# A Nanobody on an Enoyl-CoA Hydratase: What Does Each Side Chain Do?

The target is an enoyl-CoA hydratase/carnitine racemase from Mycobacteriales, and the sequence shown may be one domain of it. Enzymes of the enoyl-CoA hydratase family are best known for adding water across a double bond during fatty acid breakdown.

Target sequence: MSSTPRPPEGDWLGTPFLTLERRGPFAVVTVDRPDARNALSPAMYFGLRYAIAHCEADPDIHGLILTGTGDVFIPGGDLGRTGVDDWMDIGHLGMDATPFDTLRVTSLPVVAAVNGICQGGGFMITLCSDLSVVSERATFRVPELFRGISDTYYAQILARTIGPVRTRDLMLTGRVLTAAEALDWGLVNRVVPHDQLMERATEMLTGICRTAPVA

The binder is a nanobody, a single antibody domain that reaches its target mainly through three loops, CDR1, CDR2 and CDR3. Its residues are numbered sequentially along the chain, not by an antibody scheme.

Starting design: QVQLQESGGGLVQAGGSLRLSCAASGRTSSLLIMGWFRQAPGKEREFVTAIDLKLGGANYADSVKGRFTISRDNAKNTAYLQMNSLKPEDTAVYYCAGSDLLFSRSRSSYKYWGQGTQVTVSS

The predicted pose of the binder on its target:
Amino acid sequence: MSSTPRPPEGDWLGTPFLTLERRGPFAVVTVDRPDARNALSPAMYFGLRYAIAHCEADPDIHGLILTGTGDVFIPGGDLGRTGVDDWMDIGHLGMDATPFDTLRVTSLPVVAAVNGICQGGGFMITLCSDLSVVSERATFRVPELFRGISDTYYAQILARTIGPVRTRDLMLTGRVLTAAEALDWGLVNRVVPHDQLMERATEMLTGICRTAPVA
Amino acid sequence: QVQLQESGGGLVQAGGSLRLSCAASGRTSSLLIMGWFRQAPGKEREFVTAIDLKLGGANYADSVKGRFTISRDNAKNTAYLQMNSLKPEDTAVYYCAGSDLLFSRSRSSYKYWGQGTQVTVSS
């Protein structure tokens, strides 16, 4: 019954590579780790949960946007530093290390603003958000390495969304979907010009908040 | 805009205690964190501590852990810094800082600053 994820003492988000910024009635979480092309460390997964908890605790924050920087949203886990063992390290950090279930159950409206490369855990974050707006430049993939750590969870979410045949295509082949294909497959809600992404995500979130909070 | 005003500085003997206050006014609902930096003569302004105004978690520089405690009173829009076991090297101008970003260690992440209050610790 742990209700609030907590990064290691001394770091609210557990990492300098996440920020949470208040923007009027909304907040924005930005992933910015250029040296690793926004790949998520275990601490960054904890930080995403903390950011959601922070926003839930503030009644003046009515919604949340999640986004990356440059041409990369979130390409999944950090493969360059820990390789295959990266997902075993997340397991040692605890069962609630990832934001997936938190995103699915939060009463806070969440829009994923997918600015670019979206893979693995980033793809799951997008699917677990209430809605998504994606750049026309965005691409989507479920890489083999990430699949080995989260395979059952991914398969359940994807199969409920696009059926088992398309799910097997994505997970077994590791093929890249374009933004247009992801929209056609029902994986994302809107495709927009790259330079309009944040404006359109803000508009979508404003529309949700006019109709009342979802539970 | 948010305005920050510090109080509570002064002269104290080594081993003594002081309590600093920082009152926030203006559009305080935009604040996510409040904290303290300090600047000793001839040195750069350095992070001391900050508190998440919504969840209450605190972050401390290693040099002050166990001696300094940050707290808040959201009804008064005020953060407090209790400084115990003060040392001469704690002598500095202490600046209250606030931000609408949740990232507490870099001074460039803080948008709002007080004017500073002098703390002098004599041996």
């Amino acid at each position: 019954m742990s209700s609030t994820p907590r990064p290691p003492e001394g770091d609210w988000l557990g990492t300098p590579f996440l920020t949470l910024e208040r923007r009027g009635p909304f907040a924005v979480v930005t992933v910015d780790r250029p040296d690793a092309r926004n790949a998520l460390s275990p601490a960054m997964y904890f930080g995403l949960r903390y950011a959601i908890a922070h926003c839930e605790a503030d009644p003046d924050i009515h919604g949340l946007i999640l986004t990356g920087t440059g041409d990369v949203f979130i390409p999944g886990g950090d493969l360059g530093r820990t390789g295959v063992d990266d997902w075993m390290d997340i397991g040692h950090l605890g069962m609630d290390a990832t934001p997936f279930d938190t995103l699915r159950v939060t009463s806070l409206p969440v829009v994923a603003a997918v600015n670019g490369i979206c893979q693995g855990g980033g793809f799951m974050i997008t699917l677990c958000s209430d809605l998504s707006v994606v750049s026309e430049r965005a691409t989507f993939r479920v890489p083999e390495l990430f699949r080995g750590i989260s395979d059952t969870y991914y398969a359940q979410i994807l199969a409920r969304t696009i059926g088992p045949v398309r799910t097997r295509d994505l997970m077994l082949t590791g093929r890249v979907l374009t933004a247009a294909e992801a929209l056609d497959w029902g994986l994302v809600n809107r495709v927009v010009p790259h330079d309009q992404l944040m404006e359109r995500a803000t508009e979508m979130l404003t529309g949700i908040c006019r109709t009342a909070p979802v539970a | 805009q948010v305005q920050l005003q510090e109080s509570g500085g002064g002269l104290v003997q080594a081993g003594g205690s002081l309590r600093l206050s920082c009152a926030a006014s203006g559009r305080t609902s935009s604040l996510l964190i409040m904290g303290w930096f300090r600047q000793a003569p001839g040195k750069e302004r350095e992070f001391v501590t900050a508190i998440d105004l919504k969840l209450g978690g605190a972050n401390y520089a290693d040099s002050v852990k166990g001696r300094f405690t940050i707290s808040r009173d959201n009804a008064k829009n005020t953060a407090y810094l209790q400084m115990n076991s003060l040392k001469p090297e704690d002598t500095a101008v202490y600046y209250c800082a606030g931000s609408d970003l949740l990232f507490s260690r870099s001074r460039s992440s803080y948008k709002y600053w007080g004017q500073g209050t002098q703390v002098t610790v004599s041996s």

How does this design sit? In the model, it covers a patch built from three parts of the target: a loop around W12, a strand running from T19 to R22, and a helix carrying Y50, A53, H54 and A57, with D58 and D60 just beyond it. CDR3 lies along the strand, where the binder's D100 and L102 pair backbone to backbone with the target's R22 and L20. The L102 side chain also reaches W12, L20, Y50 and H54. CDR2 covers the helix and W12: L55 rests on the helix, D52 hydrogen-bonds to Y50 and H54, and K54 forms a salt bridge with D58. CDR1 adds L32 against R22 and H54, and I33 against W12.

The structures are computed, and every shift in binding described here is likewise a prediction, not a measurement. Each variant is compared with the template, meaning the best design so far.

## 1. S29K

S29 sits in CDR1 of the binder, and its backbone hydrogen-bonds to the target's R22. What happens when the mutation S29K replaces this small polar side chain with a long, positively charged one?

Prediction: the variant underperforms the template in silico, so S29 stays. The model gives no dependable placement for K29, and its new contacts cannot be read. One plausible reason is charge: lysine brings a second positive group close to the target's R22, and like charges repel.

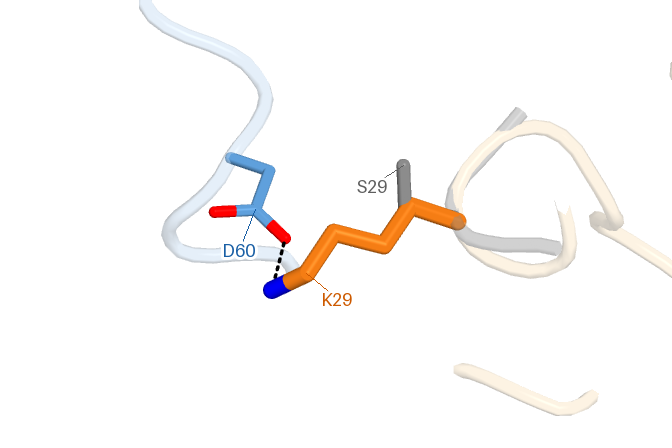
Close-up of S29K, with the old side chain in gray, the new one in orange and the target's D60 in blue. In every panel, a dashed line is a polar contact in that particular model; only those that persist from model to model count as bonds in the text.

## 2. I33L

I33, also in CDR1, lies against the target's W12. Leucine has the same number of atoms and is just as greasy, but it branches at a different point. Does the mutation I33L matter?

Prediction: the effect is negative, and the template keeps I33. Where L33 would settle is uncertain in the model. Size and polarity hardly change, so the contacts do not explain the result. At most, it hints that the shape of the side chain beside W12 counts.

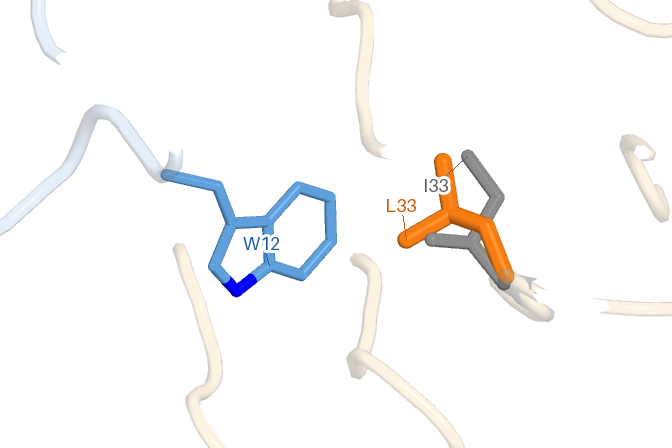
Close-up of I33L, the variant laid onto the earlier design's pose, with the target's W12.

## 3. L32S

Next door, L32 touches the target's R22 and H54. The mutation L32S swaps a bulky nonpolar side chain for a small polar one. Can this spot do without the bulk?

Prediction: the modelled interface deteriorates, and L32 is retained. No trustworthy position emerges for S32. Serine is too short and too polar to replace leucine's nonpolar surface, which is probably part of the loss.

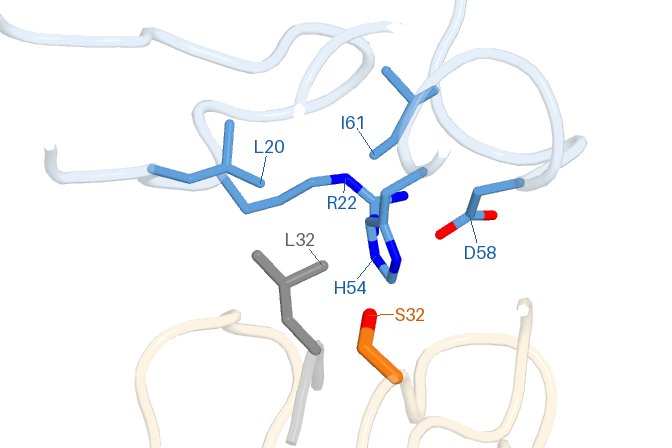
Close-up of L32S, with the target's L20, R22, H54, D58 and I61.

## 4. L55R

L55 is in CDR2, over the target's helix, touching Y50, A53, H54 and A57. The mutation L55R puts a long, positively charged side chain there. Would the helix accept it?

Prediction: the change is computed to be unfavorable, and the template is unchanged. The model is unsure how R55 would lie. A likely reason is that arginine carries its charge into a place where leucine offers nonpolar surface to the two alanines.

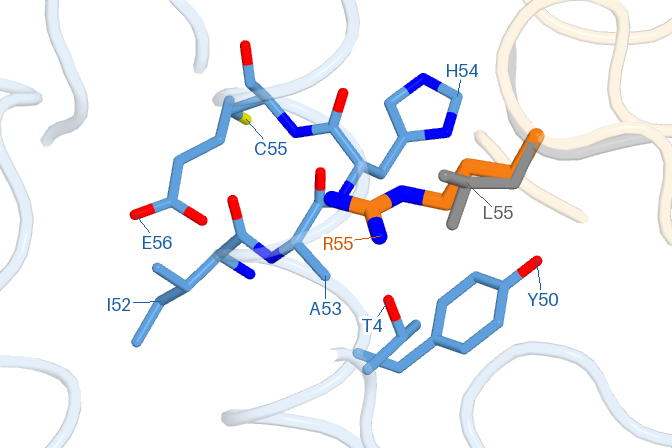
Close-up of L55R, the variant laid onto the earlier design's pose, with the target's T4, Y50, I52, A53, H54, C55 and E56.

## 5. N59D

N59, towards the end of CDR2, rests on the target's W12. Asparagine and aspartate are nearly the same size, so the mutation N59D is close to a pure test of charge. Does a negative charge suit this spot?

Prediction: the variant falls behind the template in silico, and N59 remains. The contacts of D59 are not resolved with any confidence. The W12 loop of the target also holds the acidic residues E9 and D11, so repulsion between negative charges is a reasonable inference.

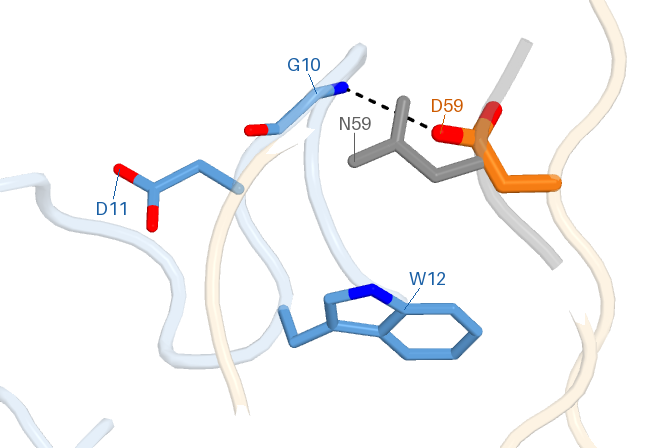
Close-up of N59D, with the target's G10, D11 and W12.

## 6. G57V

G57 is in CDR2 and has no side chain to offer; it only grazes the target's W12. The mutation G57V adds a compact nonpolar group. Is there a use for it here?

Prediction: the effect is positive, and the variant becomes the new template. V57 now lies against the target's W12 and Y50, and its backbone hydrogen-bonds to W12. The gain probably comes in part from nonpolar surface meeting two aromatic residues, where glycine had almost none to give.

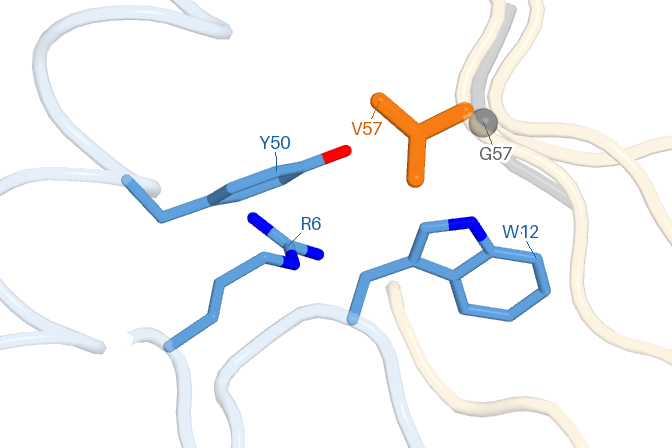
Close-up of G57V, with the target's R6, W12 and Y50.

## 7. K54S

With V57 in place, attention moves to K54 in CDR2. It touches the target's H54 and D58 and forms a salt bridge with D58. The mutation K54S gives up that charge pair for a short polar side chain. Is the trade worthwhile?

Prediction: the variant outperforms the template in silico, and S54 is carried forward. The S54 side chain hydrogen-bonds to the backbone of the target's H54 and D58 and still touches both residues. Elsewhere, the binder's S29 now meets the target's D60. Perhaps a short side chain held close by hydrogen bonds serves better here than a long one reaching for a charge.

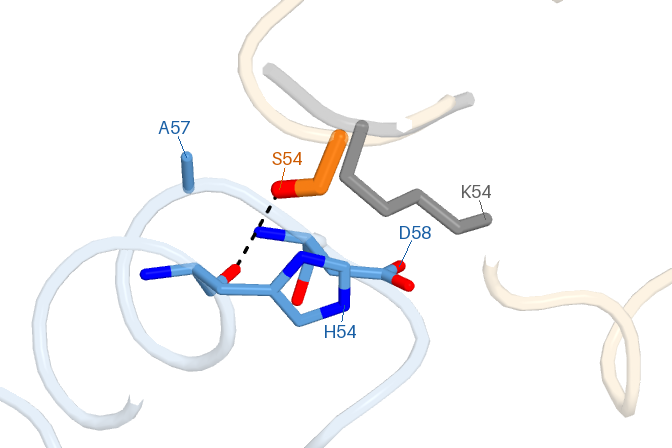
Close-up of K54S, with the target's H54, A57 and D58.

## 8. A50V

A50, at the start of CDR2, sits against the target's W12. The mutation A50V makes this small nonpolar side chain larger. Does extra bulk help against the tryptophan?

Prediction: the change is computed to be strongly unfavorable, so A50 stays in the template. The model cannot place V50 reliably. Since valine is as nonpolar as alanine, its added size is the likelier problem, perhaps because there is little spare room beside W12.

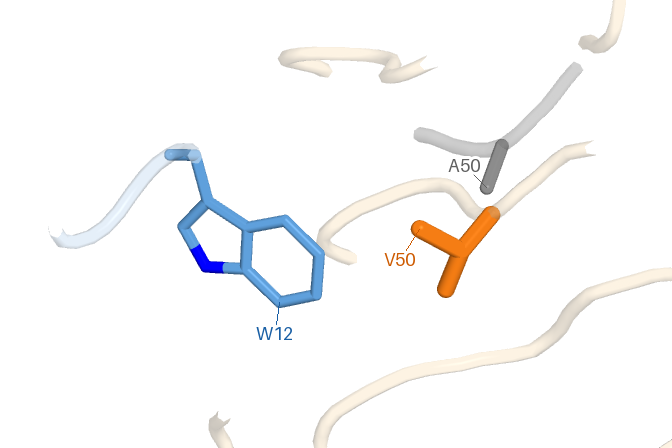
Close-up of A50V, with the target's W12.

## 9. D100S

In the current template, D100 of CDR3 only skims the target's L20, E21 and R22. The mutation D100S removes its negative charge and shortens the side chain. Does the strand notice?

Prediction: the effect is essentially neutral, and the template keeps D100. S100 gains a backbone-to-backbone hydrogen bond with the target's R22, while the binder's R105 loses its contacts with E9 and G10. These changes may offset one another, which would fit the flat result.

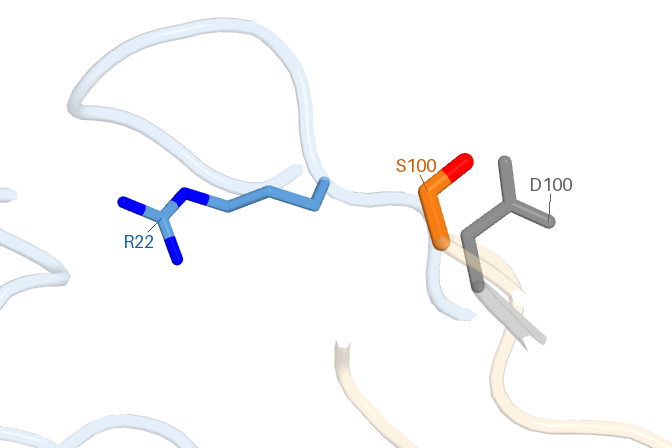
Close-up of D100S, with the target's R22.

## 10. L102S

L102 of CDR3 reaches the target's L13, L20, Y50 and H54, bridging loop, strand and helix. What does the mutation L102S, from large and nonpolar to small and polar, do to that bridge?

Prediction: the modelled interface deteriorates badly, and L102 is kept. The new residue has no well-defined position. Serine cannot supply the nonpolar bulk that leucine places among these residues, which probably accounts for much of the damage.

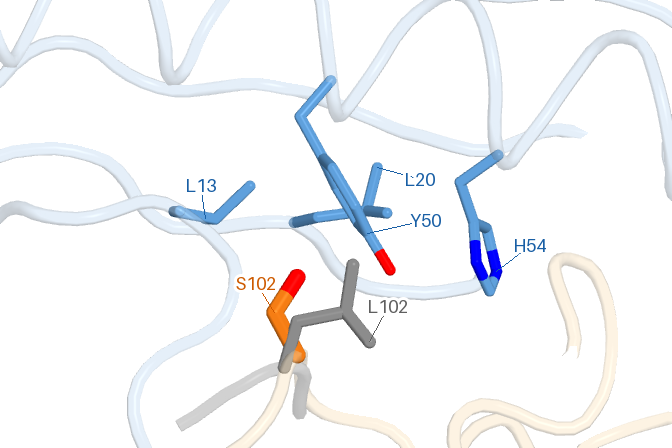
Close-up of L102S, the variant laid onto the earlier design's pose, with the target's L13, L20, Y50 and H54.

## 11. S54E

Back to position 54, where the S54 side chain now hydrogen-bonds to the backbone of the target's H54 and D58. The mutation S54E installs a longer, negatively charged side chain. How does it get on beside D58?

Prediction: the variant underperforms by a wide margin in silico, and S54 stays. No contacts can be assigned to E54 with confidence. Glutamate and D58 are both negative, so repulsion is a likely contributor.

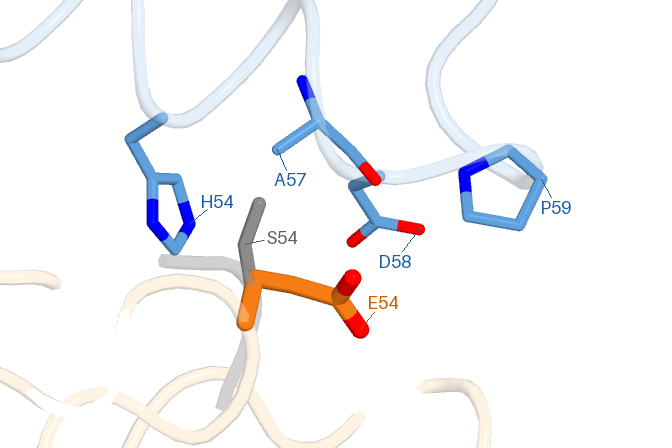
Close-up of S54E, with the target's H54, A57, D58 and P59.

## 12. S54T

Threonine keeps serine's hydroxyl and adds one methyl group. S54 touches the target's H54 and D58 and bonds to their backbone, so can the mutation S54T keep the same arrangement?

Prediction: the effect is strongly negative, and the template again holds S54. The pose of T54 is too uncertain to show which contacts survive. The extra methyl may disturb the close hydrogen bonding, but the contacts do not settle the matter, and size alone is a poor explanation because the longer K54 was accommodated earlier.

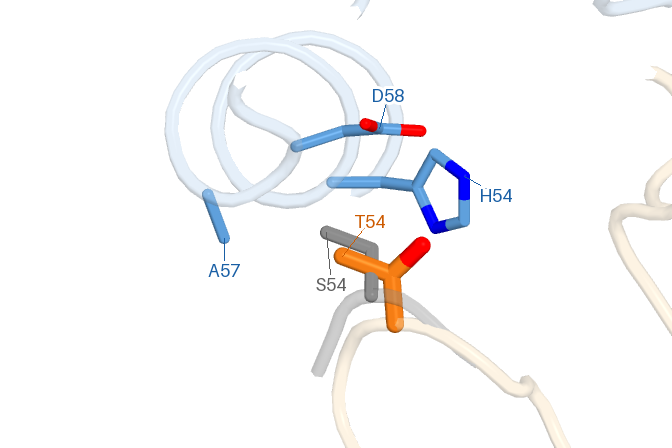
Close-up of S54T, with the target's H54, A57 and D58.

## 13. L102W

If a small polar residue is one test of position 102, a large aromatic one is another. L102 touches the target's L13, L20, Y50 and H54. Does the mutation L102W fill the site better?

Prediction: the change is computed to be highly unfavorable, and L102 stays. W102 finds no convincing place in the model. Tryptophan is much larger than leucine, and the space between strand and helix is probably too tight for it.

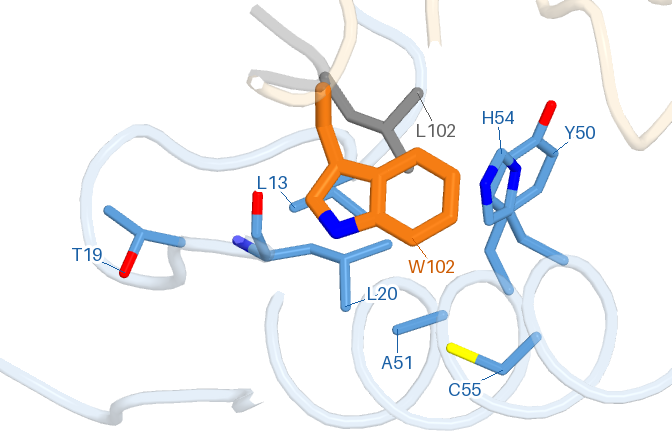
Close-up of L102W, the variant laid onto the earlier design's pose, with the target's L13, T19, L20, Y50, A51, H54 and C55.

## 14. L32Y

L32 in CDR1 now touches the target's L20, R22 and H54. The mutation L32Y offers an aromatic ring and a hydroxyl. Could the ring find partners here?

Prediction: the variant does far worse than the template in silico, and L32 remains. The model leaves the location of Y32 open. Tyrosine is both larger and more polar at its tip than leucine, and either property could be the cause.

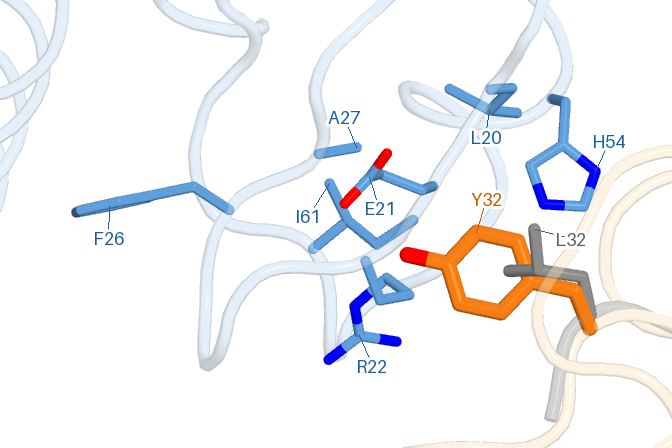
Close-up of L32Y, the variant laid onto the earlier design's pose, with the target's L20, E21, R22, F26, A27, H54 and I61.

## 15. L102G

What if the side chain at position 102 is removed altogether? The mutation L102G deletes everything that touches the target's L13, L20, Y50 and H54.

Prediction: the modelled interface is far poorer, and the template keeps L102. G102 has no reliable placement. Glycine leaves nothing to occupy leucine's space, so lost nonpolar contact is the simplest inference.

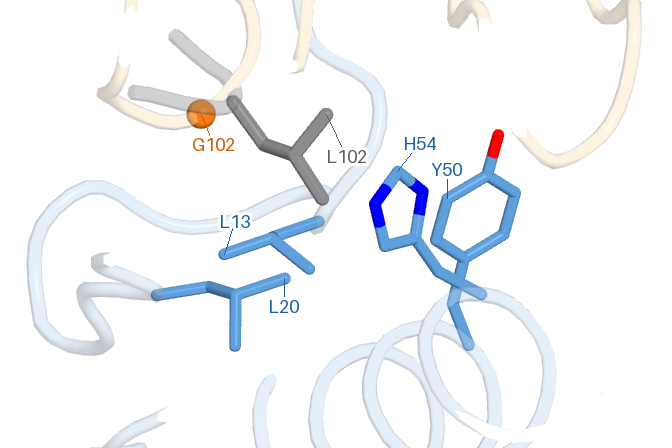
Close-up of L102G, the variant laid onto the earlier design's pose, with the target's L13, L20, Y50 and H54.

## 16. S30D

S30 in CDR1 lies near the target's R22 but scarcely meets it. The mutation S30D adds a negative charge. Can a residue at the margin make a difference?

Prediction: the effect is positive, and D30 joins the template. Yet the listed contacts do not change: D30 makes no more than a passing approach to R22. They therefore do not explain the gain, although attraction between opposite charges at a distance is possible.

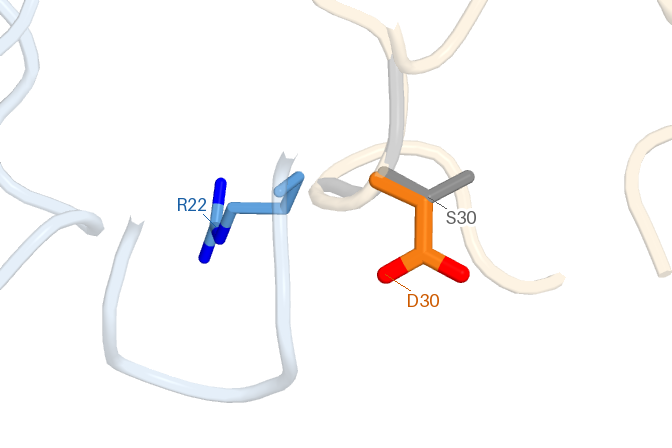
Close-up of S30D, with the target's R22.

## 17. A50P

A50 rests on the target's W12 at the start of CDR2. The mutation A50P brings in a rigid ring. Does the loop tolerate it?

Prediction: the change is computed to be severely unfavorable, and A50 is retained. P50 still touches W12, but there are losses elsewhere in the binder: S54 no longer hydrogen-bonds to the backbone of D58, V57 loses its backbone bond to W12, and K65 leaves E9. S54 does gain contact with A57. Proline's rigidity may have shifted the loop.

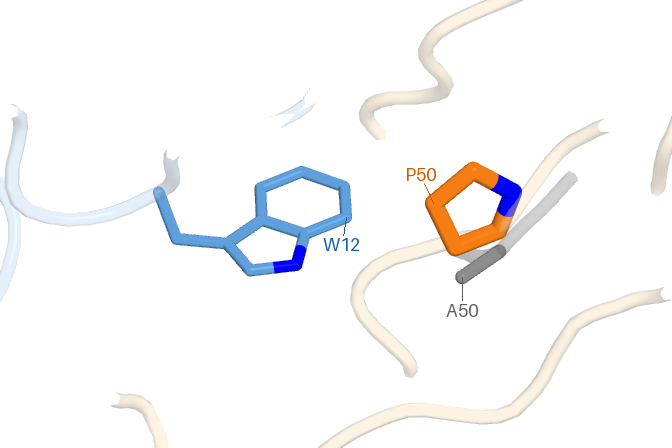
Close-up of A50P, with the target's W12.

## The design that emerges

The best design is the template carrying G57V, K54S and S30D. It is predicted to bind far better than the starting design, with moderate confidence in the modelled interface.

Final design: QVQLQESGGGLVQAGGSLRLSCAASGRTSDLLIMGWFRQAPGKEREFVTAIDLSLGVANYADSVKGRFTISRDNAKNTAYLQMNSLKPEDTAVYYCAGSDLLFSRSRSSYKYWGQGTQVTVSS

In this model, the binder's K65 forms a salt bridge with the target's E9. R105 touches E9 and G10, and its side chain hydrogen-bonds to the backbone of E9.

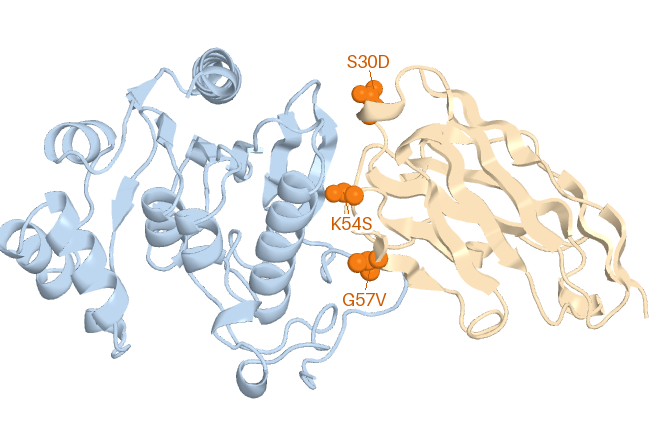
The whole final complex, with the target in pale blue, the binder in pale orange and the side chains that differ from the start as orange spheres.

## What this target wants from a binder

The predictions favor a nonpolar core of medium-sized side chains. Position 102 is the clearest case: leucine sits among L13, L20 and Y50 of the target, and serine, glycine and tryptophan all fare far worse there. Leucine is also favored at position 32, over both serine and tyrosine, and at position 55 over the target's helix, where arginine does worse.

Around the target's W12, fit seems to matter. The predictions favor alanine at position 50, over valine and proline, and isoleucine at position 33, over leucine. Valine at position 57 is preferred to glycine, adding contact with W12 and Y50. At position 59, neutral asparagine is favored over aspartate, in keeping with the acidic residues nearby.

At position 54, close to the target's H54 and D58, the predictions favor serine over lysine, glutamate and threonine. A short side chain that hydrogen-bonds to the target's backbone suits the site, though why threonine fails remains unclear.

Near the target's R22, serine is favored over lysine at position 29, and aspartate over serine at position 30. Both results agree with avoiding added positive charge there, but the contacts do not prove it. Position 100 appears tolerant, with aspartate and serine about equal.

What should a designer avoid? The predictions speak against shrinking or overfilling the leucine site at position 102, placing a positive charge over the helix at position 55, adding negative charge at positions 54 or 59, and enlarging or stiffening position 50.